# Reading the interface between a minibinder and steroid delta-isomerase

Look first at the methionine at the very end of the target chain. It closes a short tail that offers a partner both greasy side chains and exposed backbone. Our target is bacterial steroid delta-isomerase, and the partner is a helical minibinder of 91 residues.

Here is the target: MPTHDQMVAAVHGYVNAFANNDPAAVAALFAPDATVEDPIGSPQHKGHDAILAFYTESMKTGAKLTLEGPIRTAGDYAAFAFSVSLAFKDTARIDVIDTFRFNEDGKVVEMRAYFGPNNMQGM

And here is the starting binder: GKYELPEEIEKAIEKYLEKYGNAYPNTFLLFLRKHADTVENGTEEELKEILKEYDEDELLAIIAAARDYVDDGQNVEAFKKVIKLAMEVLR

Backbone model:
Amino acid sequence: MPTHDQMVAAVHGYVNAFANNDPAAVAALFAPDATVEDPIGSPQHKGHDAILAFYTESMKTGAKLTLEGPIRTAGDYAAFAFSVSLAFKDTARIDVIDTFRFNEDGKVVEMRAYFGPNNMQGM
Amino acid sequence: GKYELPEEIEKAIEKYLEKYGNAYPNTFLLFLRKHADTVENGTEEELKEILKEYDEDELLAIIAAARDYVDDGQNVEAFKKVIKLAMEVLR
Repeated sequence: MPTHDQMVAAVHGYVNAFANNDPAAVAALFAPDATVEDPIGSPQHKGHDAILAFYTESMKTGAKLTLEGPIRTAGDYAAFAFSVSLAFKDTARIDVIDTFRFNEDGKVVEMRAYFGPNNMQGM
Repeated sequence: GKYELPEEIEKAIEKYLEKYGNAYPNTFLLFLRKHADTVENGTEEELKEILKEYDEDELLAIIAAARDYVDDGQNVEAFKKVIKLAMEVLR
């Protein structure tokens, strides 16, 4: 079982990877056969290469994440709220909740991002 | 108020959603990353030329997302222009 502290560290690693424009650092958080569903209800990105490609493209927007409120954990899950700013549109804000599910080695096996058009402002 | 789209465009968007679900907002974000200046400040000819580089699914995603923002009162005049020109490219 991942500890609370391990899961919190992974969330900070995710946020810091965006701050550093480092998609390889995001991909390194994931297990080899993990899935990313971002946003929820879209086709999943499965496996290291697809996840790395997804975050490489995502970071071209210049996205920076700001955590909002505490990181919540229960069992092998973390859930965290954050806002996103975009480099190409300084008025833009996206409000997102992510969930991570972890394996016993502390790697993310499932990531889901909850946002839709009603969570996007200043566009 | 809701921005009305032609019935054939609404049906095409429904088929898009059956295949791709909620992917269209990300498609629009990537479009804006590349072309926000043209969307805000370009001529209709310039905007139409960049829209021609997108396939049907991408154009439907752009229309669906832009309509959501128009309905929400965000960047209404620029995004109405995007919708109009994207529909012209589809035809």

Every structure and every effect on binding comes from computation, with nothing measured at the bench. Each variant is built on the running best and compared with it. Mutations are always in the binder, and the residues they contact belong to the target.

## F79L

We begin in helix 5, where the binder's Phe79 rests against that terminal methionine, Met123. F79L is predicted to be deleterious. The variant has no reliable modelled pose, so we can only suppose that leucine fills this space less well than the ring does.

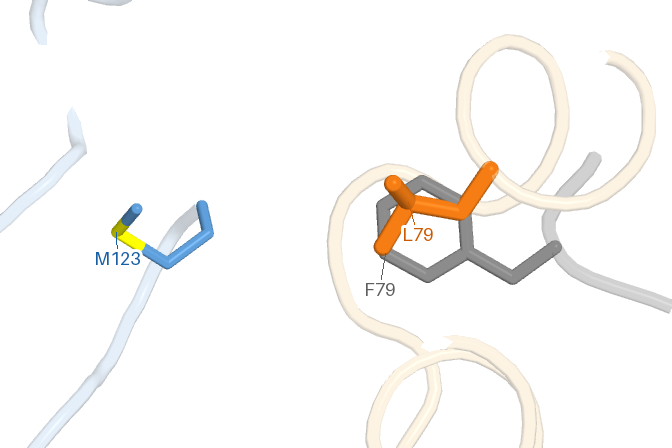
F79L beside Met123, with the old side chain in gray, the new one in orange and the target in blue. Here and below, any dashes link polar atoms that lie close in one sampled model; the text goes by what most predictions agree on, which may be fewer bonds.

## N22I and N75D

Asn22, in helix 2, lies against the target's Pro39 and Gly41 and hydrogen-bonds to the backbone of Ile40 and Gly41. Asn75, in a binder loop, only grazes Lys89 and Met123. Together, N22I and N75D come out behind in the prediction. No trustworthy pose emerges. Isoleucine cannot make side-chain hydrogen bonds, but either mutation could be responsible.

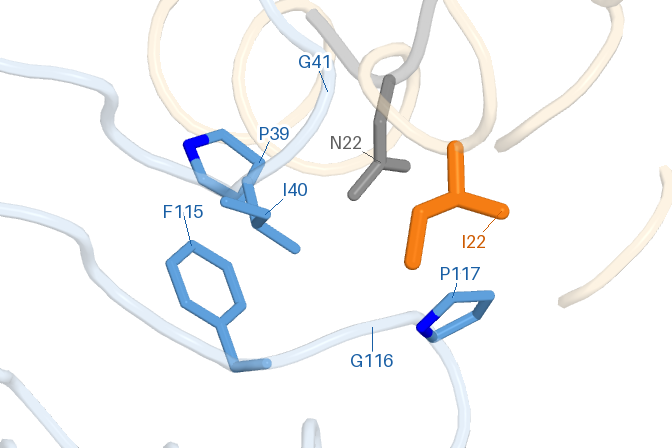
N22I with target residues Pro39 to Gly41 and Phe115 to Pro117.

## Y69F and Q74L

Now consider the tail. Tyr69, in binder helix 4, leans on Met120 and Met123, while the loop residue Gln74 touches Gln121 and hydrogen-bonds to the backbone of Met120, Gly122 and Met123. Y69F with Q74L is predicted to be harmful. The placement is uncertain, though losing the glutamine's amide is a plausible cause.

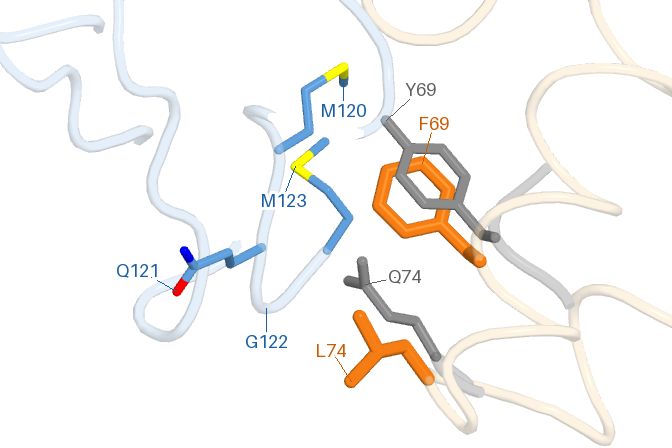
Y69F and Q74L beside target residues Met120 to Met123.

## N22Y

N22Y, on its own, puts an aromatic ring where Asn22 bonds to the backbone of Ile40 and Gly41. The result is a predicted loss. We have no dependable structure, but tyrosine may be too bulky for such a close approach to the target's loop.

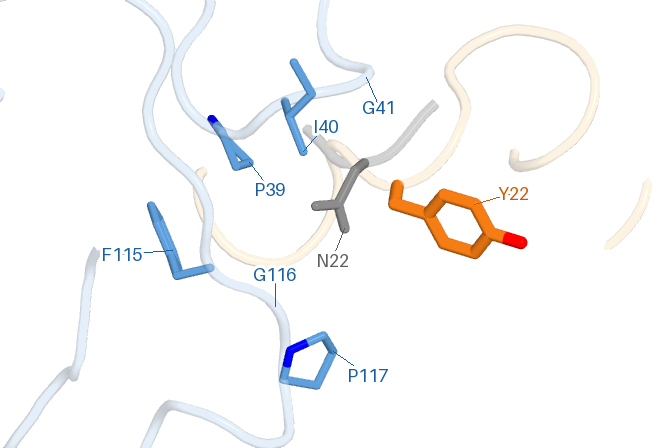
N22Y near the target's Pro39, Ile40 and Gly41.

## N22S

What about a small polar residue against the same loop? N22S trades the amide of Asn22 for a hydroxyl. It is predicted to be deleterious, again without a convincing pose. Bulk cannot be the whole story, so the position probably depends on asparagine's particular reach and bonding geometry.

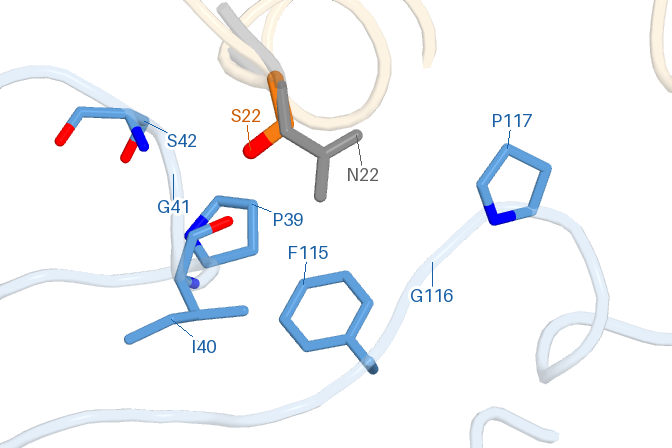
N22S, laid onto the earlier design's pose, near target residues Pro39 to Ser42.

## N22Y and L29I

This variant pairs N22Y, at the Gly41 contact, with L29I further along helix 2, where Leu29 nestles against Ile94, Met120 and Met123. The pair falls behind in the prediction and cannot be placed with confidence. Because N22Y alone is already unfavorable, we learn little about isoleucine. The starting design remains the running best.

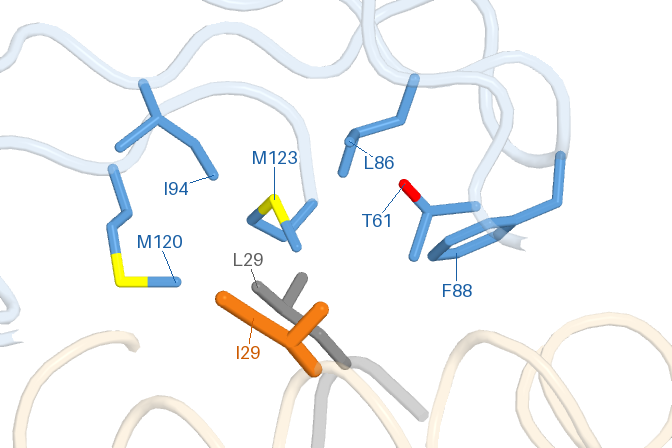
L29I among target residues including Ile94, Met120 and Met123.

## P25L

Pro25, also in helix 2, makes only glancing contact with Met120. P25L is predicted to be beneficial, and it joins the running best. Leucine reaches Gly116, Pro117 and Met120, although the binder's Asn22 loses contact with Pro39, and its Phe79 with Met123. The larger side chain probably fills an open hydrophobic space, and removing proline may also steady the helix.

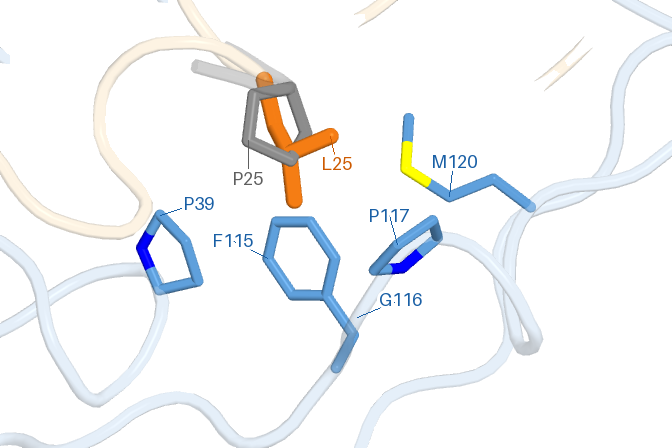
P25L with the target's Pro39, Phe115, Gly116, Pro117 and Met120.

## Y69L

We return to Tyr69, whose ring lies against Met120 and Met123. Y69L gives a large predicted gain, and we carry it forward. Leucine itself keeps only Met123, but contacts shift across helix 2. Leu25 trades Met120 for Phe115, Arg33 trades Phe88 for Ala87, Leu30 picks up Thr61, and Leu29 lets go of Met123. One reading is that a smaller residue beside the tail lets the whole binder settle more comfortably.

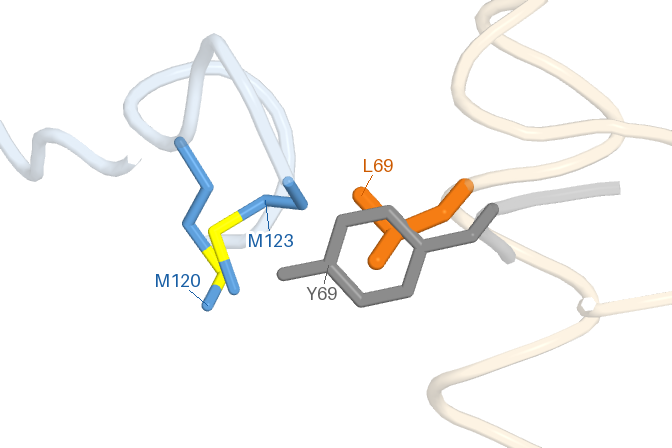
Y69L beside the target's Met120 and Met123.

## Y20Q and L69W

Tyr20, in helix 1, skims Gly41, Ser42 and Pro43, and Leu69 now sits against Met123. Y20Q with L69W comes out far behind in the prediction. Gln20 stays peripheral, while tryptophan touches both methionines. Elsewhere, the binder's Leu30 loses Thr61 and its Ala36 loses Phe88. Several contacts revert to their Tyr69 pattern, which suggests that bulk at position 69 is the trouble, although this pair cannot isolate it.

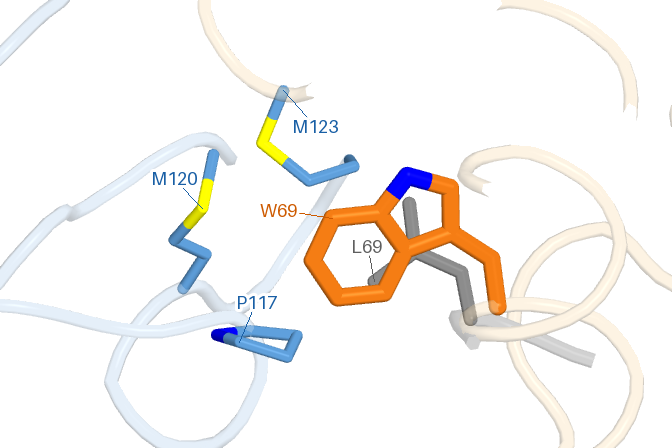
L69W with the target's Pro117, Met120 and Met123.

## Q74A

Gln74 holds the tail through the backbone of Met120, Gly122 and Met123, and also lies against Gln121 and Met123. Q74A cuts its side chain to a methyl group and is predicted to be harmful. Alanine makes no lasting contact with the target, so the missing hydrogen bonds and packing are the likely cost.

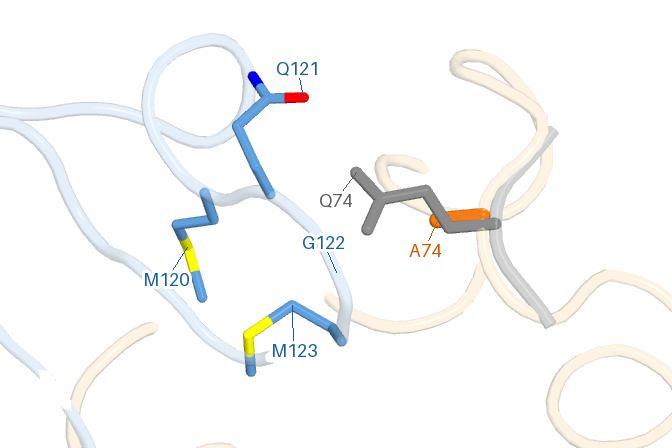
Q74A opposite target residues Met120 to Met123.

## A23S and Q74A

Now Q74A, at the tail, comes with A23S in helix 2, where Ala23 brushes Ser42 and Pro43. Here the predicted loss is large. Ala74 again lets go of the tail, Ser23 touches as lightly as alanine does, and Asn22 gains packing against Gly41. Comparison with Q74A alone suggests that serine adds a penalty, but the contacts do not explain it.

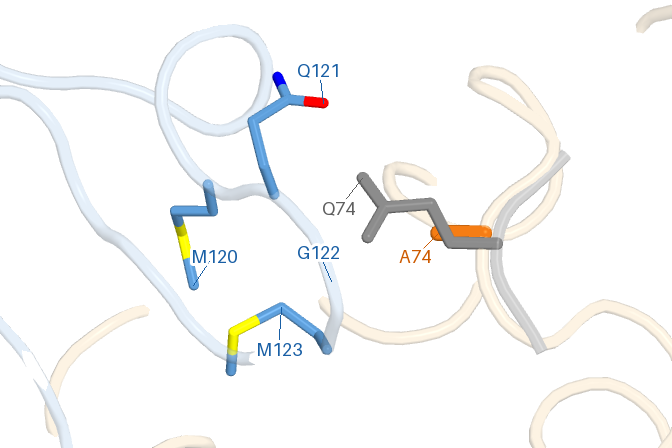
Q74A in the paired variant, with target residues Met120 to Met123.

## N26Q

Asn26, in helix 2, hydrogen-bonds to the backbone of Asp38. N26Q keeps the amide and lengthens the side chain by a carbon. The prediction puts it behind the running best. Glutamine rests against Phe54 and gives up the hydrogen bond, presumably because the longer arm carries its amide out of position.

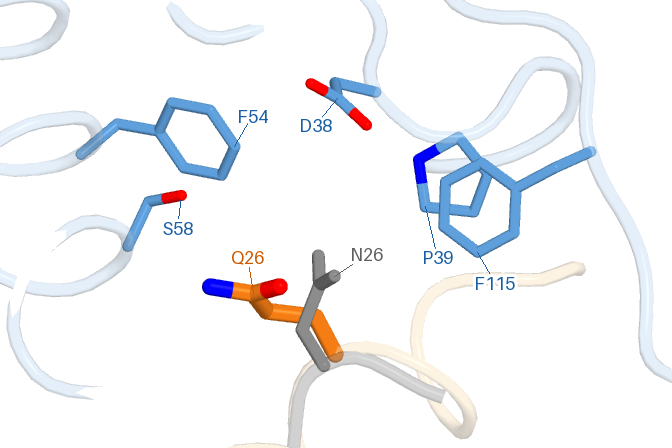
N26Q near the target's Asp38, Pro39, Phe54, Ser58 and Phe115.

## K15E

Lys15, in helix 1, has no persistent partner on the target. Reversing its charge with K15E is predicted to be neutral. Glutamate finds no partner either, as we might expect away from the interface, and the running best keeps lysine.

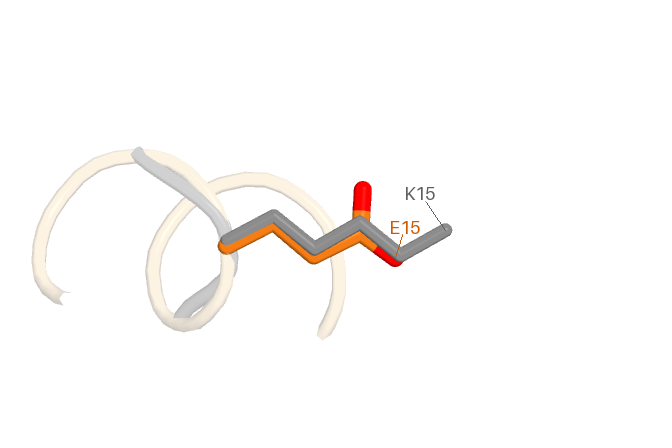
K15E, with no target residue close enough to be drawn.

## A65E

Ala65, in helix 4, likewise makes no regular contact with the target. A65E is predicted to be strongly deleterious. Glutamate just reaches Pro117 and Met120, while the binder's Leu30 loses Thr61 and its Arg33 shifts from Ala87 to Phe88. A charge beside nonpolar side chains is probably costly, and the added length may disturb the fit. Notice that a position can matter even without contacts of its own.

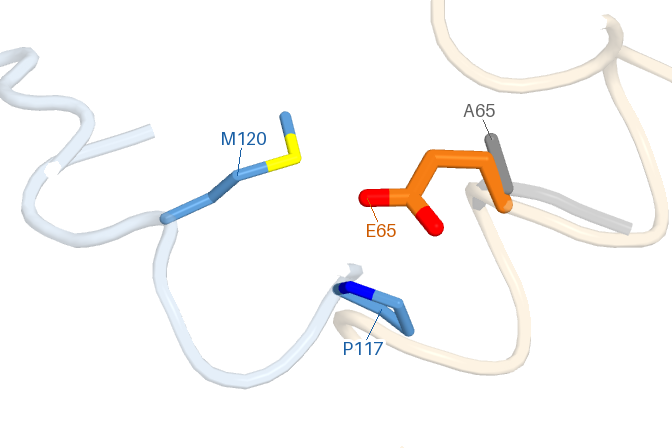
A65E beside the target's Pro117 and Met120.

## Y20W

Y20W enlarges the ring of Tyr20, which lightly touches Gly41, Ser42 and Pro43. The mutation is predicted to be harmless, with no real gain, and is not carried forward. Tryptophan does settle against Pro43, but this extra packing at the rim apparently adds little.

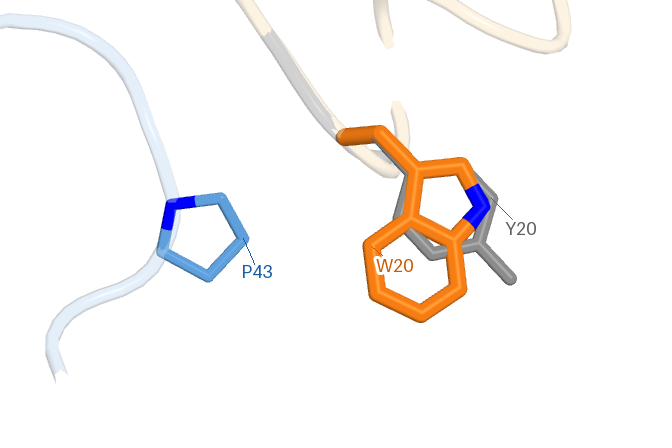
Y20W next to the target's Pro43.

## R33A and D72Q

Arg33, in helix 2, bonds to the backbone of Lys60 and lies along Lys60, Thr61 and Ala87. Asp72, in helix 4, only grazes Met120 and Gln121. R33A with D72Q comes out ahead in the prediction, and both enter the running best.

Ala33 fits against Thr61 and Phe88, and Gln72 hydrogen-bonds to Asn118 and the backbone of Pro117. The binder's Asn75 also gains a bond to the Met123 backbone, while its Leu30 loses Thr61. The new polar contacts could explain the gain, but so could a closer fit at position 33.

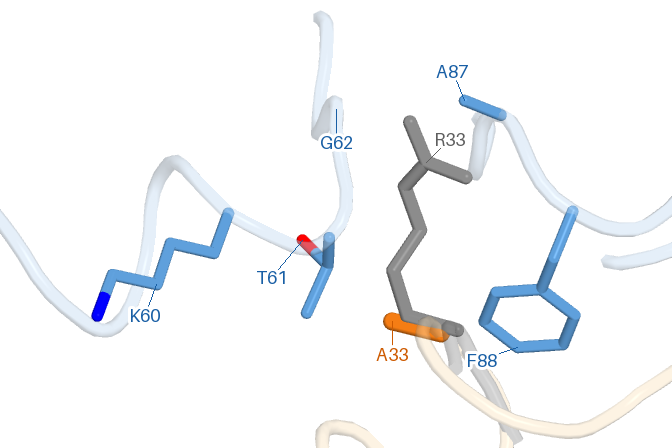
R33A with the target's Lys60, Thr61, Gly62, Ala87 and Phe88.

## L29A and L30P

In the middle of helix 2, Leu29 contacts Ile94 and Met120, and Leu30 contacts Glu57. Combining L29A and L30P brings a predicted loss. Ala29 scarcely reaches Thr61 and Leu86, and Pro30 meets Thr61. At the tail, Met123 loses its packing with the binder's Gln74 and its bond from Asn75. Reduced hydrophobic contact and a helix strained by proline are both reasonable explanations.

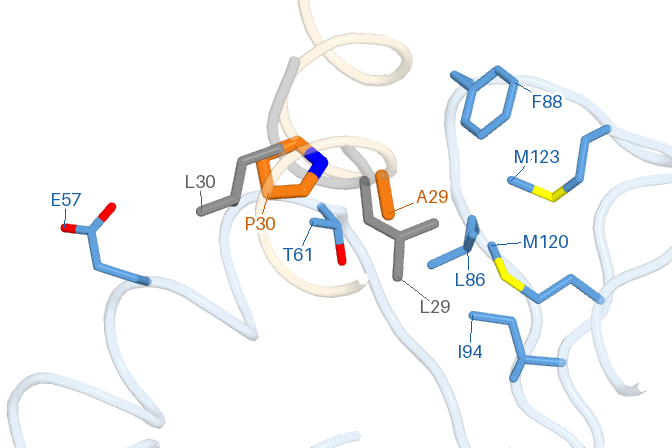
L29A and L30P among target residues including Glu57, Thr61, Leu86, Ile94 and Met120.

## L25I

Leu25 lies across Phe115, Gly116 and Pro117, and L25I moves the branch in its side chain. The two designs come out level in the prediction, so leucine stays. Isoleucine covers the same residues, although the binder's Leu29 loses Met120. This patch seems to accept either branched hydrophobic shape.

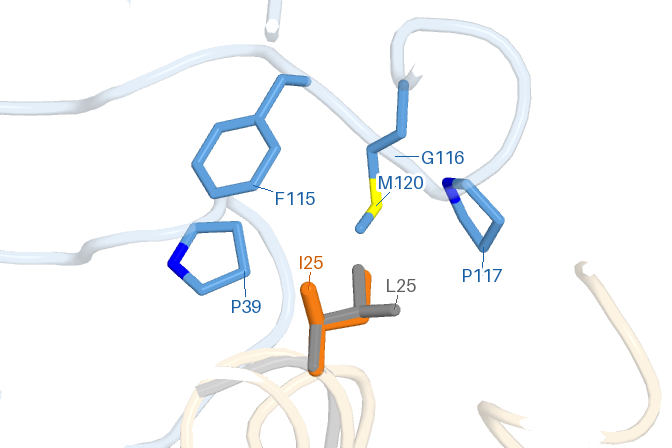
L25I with the target's Pro39, Phe115, Gly116, Pro117 and Met120.

## What this target asks of a binder

The best design overall carries P25L, Y69L, R33A and D72Q. It comes out far ahead of the start in the prediction, and its interface is modelled with confidence.

Here is its sequence: GKYELPEEIEKAIEKYLEKYGNAYLNTFLLFLAKHADTVENGTEEELKEILKEYDEDELLAIIAAARDLVDQGQNVEAFKKVIKLAMEVLR

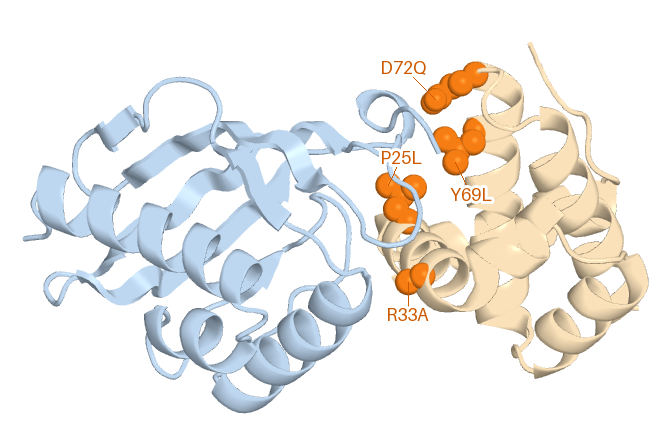
The whole final complex, with the target in pale blue, the binder in pale orange and the side chains that differ from the start as orange spheres.

So what should we take away? Along binder helix 2, the predictions favor a hydrophobic face, with leucine or isoleucine at 25 against the target's Phe115 to Pro117. The best design also sets Leu29 against Ile94 and Met120, and Leu32, Ala33 and Ala36 around Phe88, with a salt bridge from Glu40 to the target's Lys89, though none of these is tested alone. In helix 4, leucine at 69 is strongly favored over tyrosine beside Met123.

The predictions also favor amides that meet exposed target backbone: Asn22 for Ile40 and Gly41, Asn26 for Asp38, and Gln74 for the tail. Gln72 and Asn75 extend that network, with the evidence for Gln72 tied to Ala33.

They argue against resizing the asparagines at 22 and 26, trimming Gln74 or placing glutamate at 65. Paired mutations add caution about tryptophan at 69, serine at 23, and alanine at 29 with proline at 30. In these models, the target prefers moderately sized hydrophobic side chains, flanked by amides just long enough to reach its backbone.